Engineer: The target is a 2'-5' RNA ligase family protein from Pelagibius litoralis. Its site combines strands, loops and part of a helix, and our binder is an 83-residue minibinder.

Target sequence: MIYVLTYPKFEIHTTQVLDQFRAQNEPERAKLVAPHLTLMFGVKGVEPQEIVTLCRDVVEAMPQFQVTLDRFEMDYDSIEKTHKIYLLCGKGREQVIALHEALYQAKYRSQLRLGIPYQPHMTVATNKDQSALKATKLSSLGELPIAGTIEKIDVVAVRSGKLRSLETVTLDG

Starting binder: MSEDEIIDELDELLDALKKNGTEENFEALRSFMRKYGIDDEELFETIKSEILEAHEKGENKEKLMMEIKFDIADKLGIFIILL

This is the structural model for those sequences.
């Protein structure tokens, strides 16, 4: 399956705090993938180069933009059967939605999980036990909002819990 | 067979069931589950009922098919992740 992710660029201190929080509260995810927003959710039956070309076309005229992560939300992921804590995108949310929608134009739209509105977010904690997640010390992330810059998107192949970056595409519009 | 090949086979079976809820496609899934040591008829019948209901309602099945994939992968002891 092919995913498209973006890794917001944060200040070094923010990155260190976020990495430490994720290592404590979702160690298995933290070992596999950096902090990210998901733009395209695992498409199948596609040549990876087609997704790379699509990404280049989508970002061709798009400048880099700022995002903020403004608030926490706890949610249950019925697919993984895990409880999660999200940081929800505030500033830059519309641009992230525009990237998501542009990637899912016509050809890949049939693979969308319809009936679930796309909400730009970053997962920072994951646990099968809701009580363990509720005991999480959210203040250890510091003050919100967390500010970052969307500079690039990454085309990632995912198989059996292994990730491989195929191509990184820079926003330089 | 590698874990990647097993998950690829599962993906093909689930893609077929997403398209058509035929007895042939369900028997292929049952045979897959037995081939890899999942002797759980109750789980299979639950999966079959859910897929048939989703076909009858004409609903988008992407979420359901992913839930089924994760349930079967868990029974196989194969780690997969949702990003």

How do they meet?

Analyst: Every structure and outcome here is a prediction, with no binding measurement behind it. Acidic residues on binder helix 1 pair with target K44 and R159. Helix 4 lies against the target loops around I79 and R113, and the binder's tail reaches a hydrophobic patch around target Y3.

Engineer: What does K63V+F79K do in the first trial?

Analyst: The modelled interface improves greatly, making this the baseline. Binder position 63 leaves target S78 and I79 to rest against R113 and I116. Binder K79 trades phenylalanine's contacts with target L32 and G161 for a salt bridge to E28. Both pairings make chemical sense, but their contributions can't be separated.

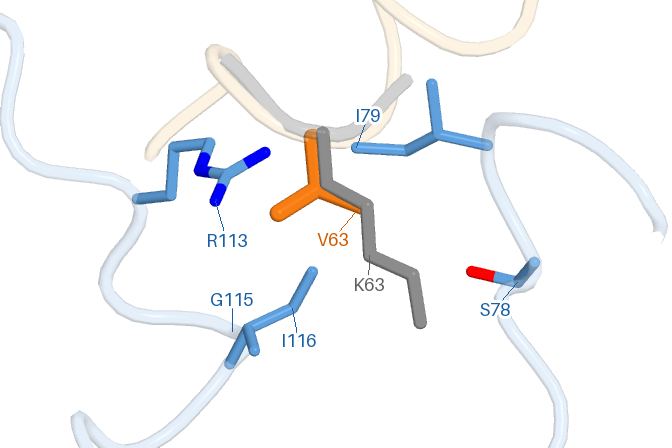
K63V near target S78, I79, R113 and I116, with the old side chain gray, the new one orange and target residues blue. Dashes in these pictures mark polar contacts in a single prediction; the text follows the consensus of the predictions, so the two can differ.

Engineer: And N60L+E62D?

Analyst: Predicted affinity falls sharply. Leucine loses asparagine's contact with target L114. Binder E62 spans target Q111, L112 and R113, whereas aspartate, one carbon shorter, reaches only Q111. The hold on this loop probably loosens.

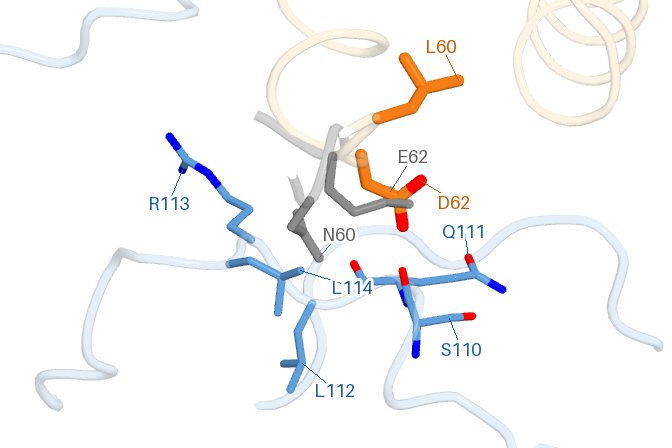
N60L+E62D beside the target loop from S110 to L114.

Engineer: How about E67D+F70I?

Analyst: It is far less likely to bind, by the model, and no reliable pose emerges. In the baseline, binder E67 hydrogen-bonds to target S78, and F70 covers target I79 and E80. Losing the broad aromatic ring may matter, but there are no new contacts to check.

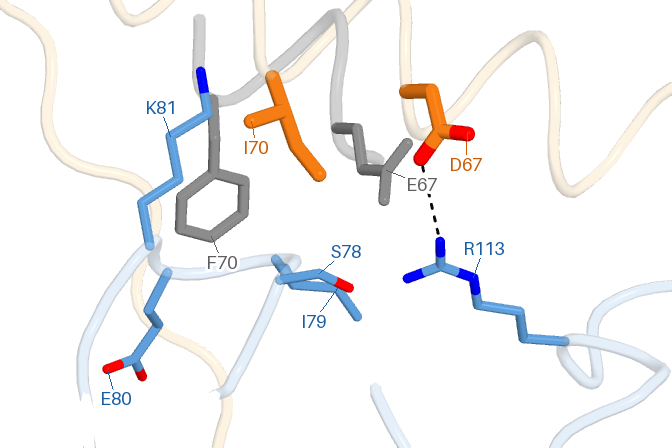
E67D+F70I near target S78, I79 and E80.

Engineer: What comes of E62D+V63I+K79R?

Analyst: The modelled interface deteriorates badly. Arginine preserves the salt bridge to target E28, but binder D62 only grazes target S110 and Q111, and isoleucine keeps target R113 while losing I116. Contacts with target L114 and S78 also go, again suggesting a looser fit against the loops.

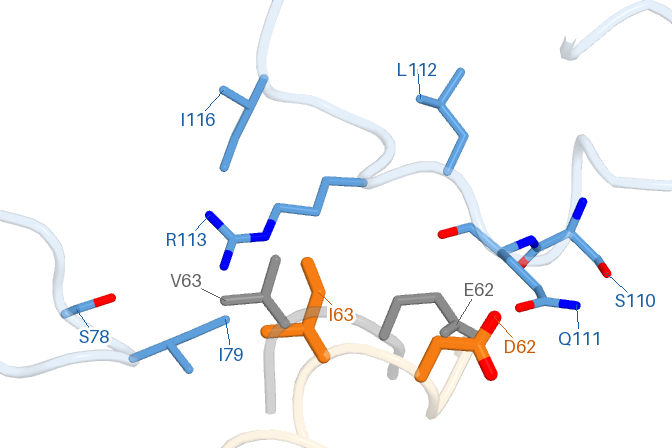
E62D+V63I with target S110, Q111, R113 and I116.

Engineer: What about K79L+L83F?

Analyst: Predicted affinity falls steeply, and the binder has no dependable placement. Leucine cannot replace lysine's salt bridge to target E28. Phenylalanine may also be too bulky where binder L83 nestles among target Y3, L5, L32, V33 and V158.

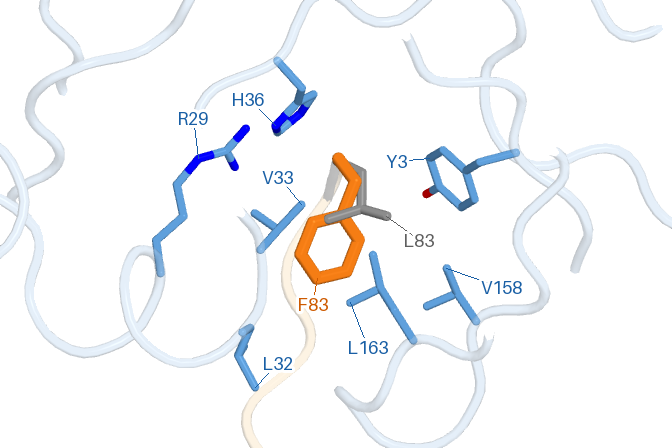
L83F among target Y3, L32, V33 and V158.

Engineer: And D4A+V63W+L82H?

Analyst: By the model, this is much less likely to bind, with no trustworthy pose to interpret. Alanine removes the carboxylate that engages target R159 and S160. Tryptophan adds bulk where valine meets target R113 and I116, and histidine replaces a leucine lying against target I79 and E80. Any could contribute.

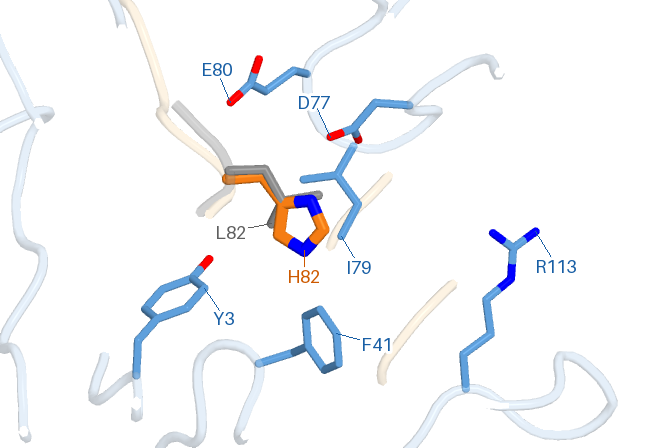
L82H near target D77, I79, E80 and R113.

Engineer: How does E67I+L82N fare?

Analyst: Predicted affinity rises, and both mutations join the baseline. Binder N82 keeps leucine's backbone hydrogen bonds and packing, and adds hydrogen bonds to target D77 and R113. An amide can both donate and accept, which plausibly suits that oppositely charged pair. Binder I67 stays against target I79 without the bond to S78, so that bond appears dispensable.

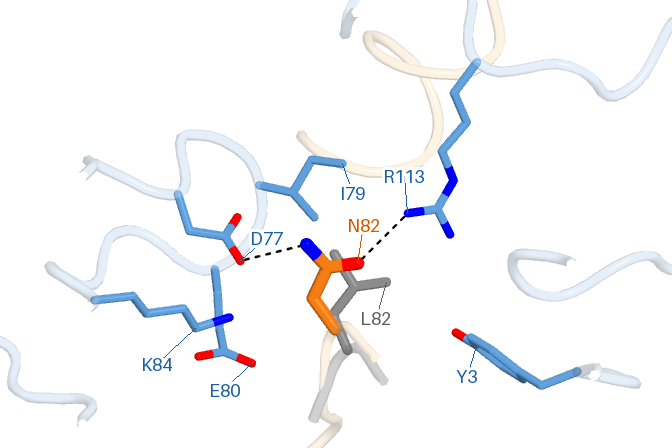
L82N with target D77, I79, E80 and R113.

Engineer: What happens with E62Q+D71S?

Analyst: The modelled interface deteriorates. Glutamine retains glutamate's packing on target Q111 through R113, while serine turns the salt bridge with target K81 into a hydrogen bond. Binder N60 and M66 also lose contacts, with target L112 and R113 respectively. Which loss matters is unclear.

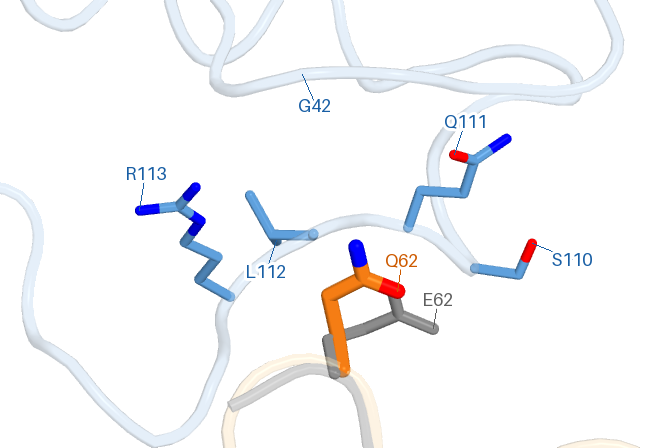
E62Q beside target Q111, L112 and R113.

Engineer: And K79F+I81V?

Analyst: Predicted affinity falls a long way, leaving no credible pose. The mutations remove the charge that pairs with target E28 and shorten the side chain touching target L32. The starting binder docks with F79, so that residue alone is an incomplete explanation.

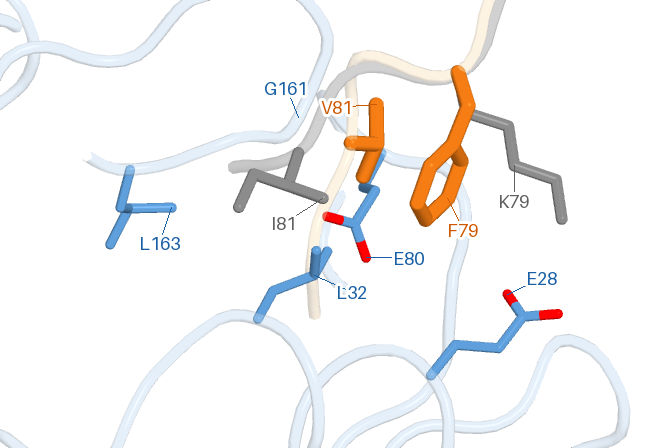
K79F+I81V, laid onto the earlier design's pose, near target E28, L32 and G161.

Engineer: Where does V63N+N82R lead?

Analyst: It is less likely to bind, by the model. Binder N63 exchanges valine's packing on target R113, G115 and I116 for a hydrogen bond to R113. Binder R82 gains a salt bridge to target D77 but brings positive charge close to target R113. Repulsion and lost packing may outweigh the new bonds.

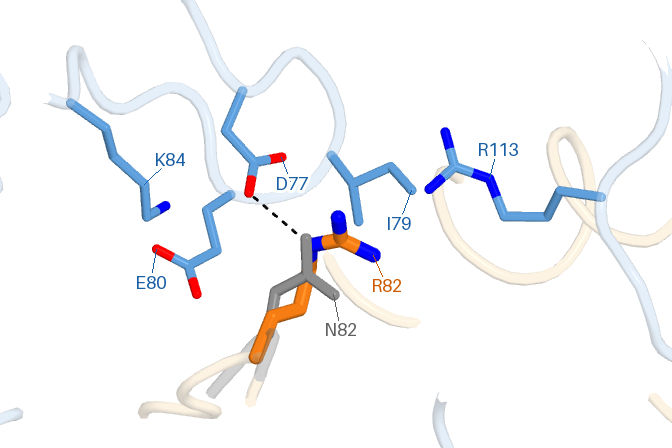
N82R near target D77, E80 and R113.

Engineer: What does E62Q+M66E give?

Analyst: The modelled interface improves, and this becomes the baseline. Methionine touches target M1, I79 and R113; glutamate keeps I79 and forms a salt bridge with R113. Binder Q62 packs as before, and L83 gains backbone hydrogen bonds to target R29 and H36. Since E62Q also appears in a losing trial, the new charge pair is the likelier cause, though it isn't isolated.

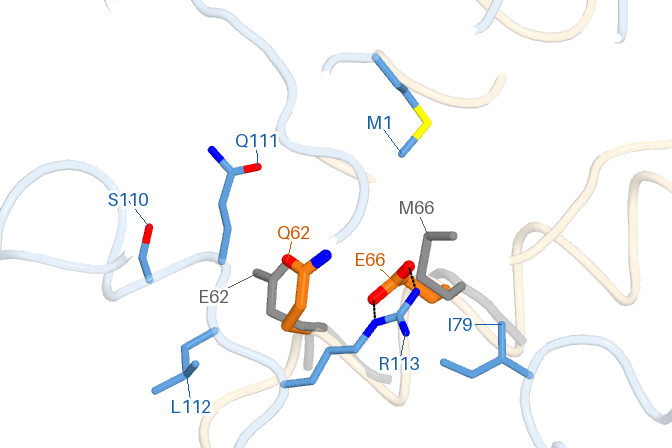
E62Q+M66E with target M1, I79, Q111 and R113.

Engineer: And E42A+E56R+I80L?

Analyst: Predicted affinity rises, so all three carry forward. Binder positions 42 and 56 lie on helix 3, and 80 is in the tail. None touches the target consistently before or after, so contacts don't explain the gain.

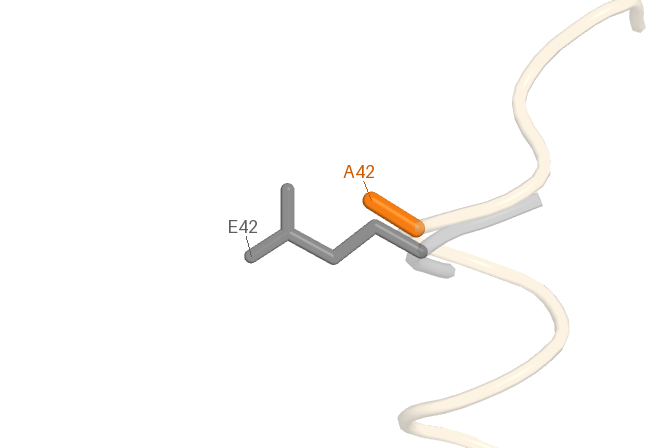
E42A, with no target residue close enough to draw.

Engineer: How about D8L+D71Q?

Analyst: Predicted affinity holds roughly level, and the baseline stays. The salt bridges to target R159 and K81 both vanish without replacement. They seem dispensable here, which cautions against blaming the earlier D71S result on its lost bridge alone.

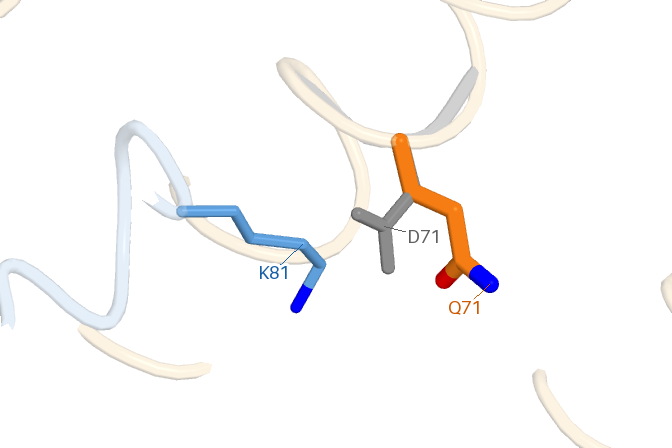
D71Q beside target K81.

Engineer: What follows from T46D+E50K?

Analyst: It is about as likely to bind, by the model, and isn't kept. Both positions are on binder helix 3, where neither old nor new side chains make lasting target contact.

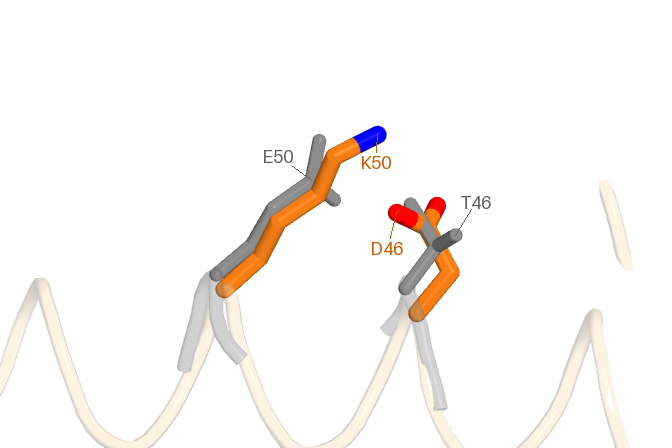
T46D+E50K, with no target residue within drawing range.

Engineer: And D15S+V63R+L83V?

Analyst: The modelled interface deteriorates. Serine reduces the salt bridge with target K44 to a hydrogen bond. Binder R63 contacts target S78 and I79, like the original lysine, and gives up R113, G115 and I116. Binder V83 keeps its backbone bonds but trades target V33 for L5 and H36. Lost loop packing is one plausible cause.

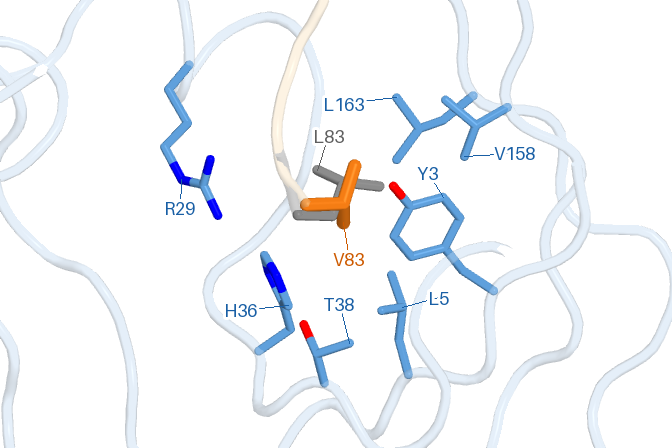
L83V among target Y3, L5, H36 and L163.

Engineer: What does D4R+F70M do?

Analyst: Predicted affinity falls heavily, and the pose shifts. Arginine loses aspartate's bonds to target R159 and S160, possibly through repulsion by R159. Methionine leaves phenylalanine's place on target I79 and E80 and merely brushes G161. Binder D8 and D11 lose their salt bridges too.

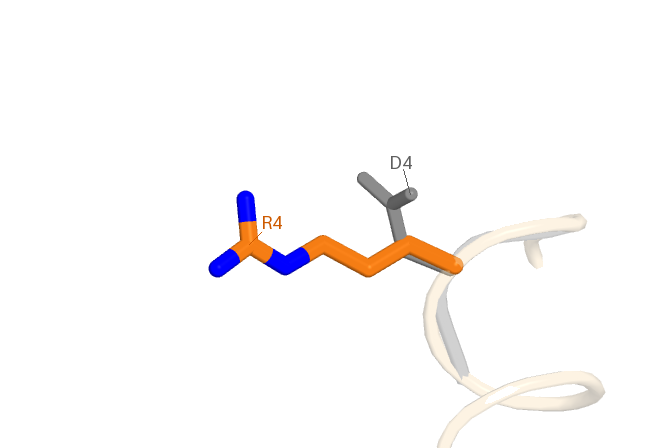
D4R, with the old binder laid onto the new pose and no target residue near enough to draw.

Engineer: Which design is best overall?

Analyst: The baseline carrying E42A+E56R+E62Q+K63V+M66E+E67I+F79K+I80L+L82N. Its interface is confidently modelled, and its predicted affinity is far above the starting binder's.

Final binder: MSEDEIIDELDELLDALKKNGTEENFEALRSFMRKYGIDDEALFETIKSEILEAHRKGENKQVLMEIIKFDIADKLGIKLINL

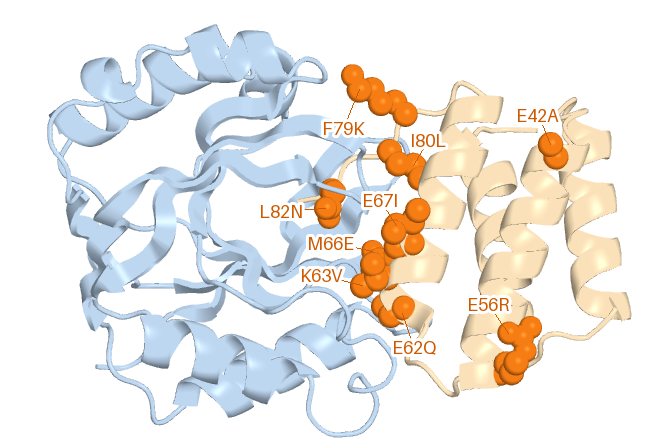
The final complex, with the target pale blue, the binder pale orange and side chains that differ from the start as orange spheres.

Engineer: So what does this target want from a binder?

Analyst: With the caveat that mutations come in groups, the predictions favor close packing along helix 4. That means glutamine or glutamate at 62 to span target Q111 through R113, compact hydrophobic V63 against target I116, and I67 and aromatic F70 over target I79.

They also favor matched polar partners: binder E66 with target R113, neutral N82 between target D77 and R113, and binder K79 with target E28. On helix 1, binder D4 pairs with target R159, and binder D11 and D15 with target K44. In the tail, L83 fits against target Y3, V33 and L163 while its backbone makes hydrogen bonds.

They disfavor combinations that shorten binder position 62, put large or polar residues at 63, replace F70, remove the charge at 79, enlarge 83, or place positive charge at 4 or 82, beside the target's arginines.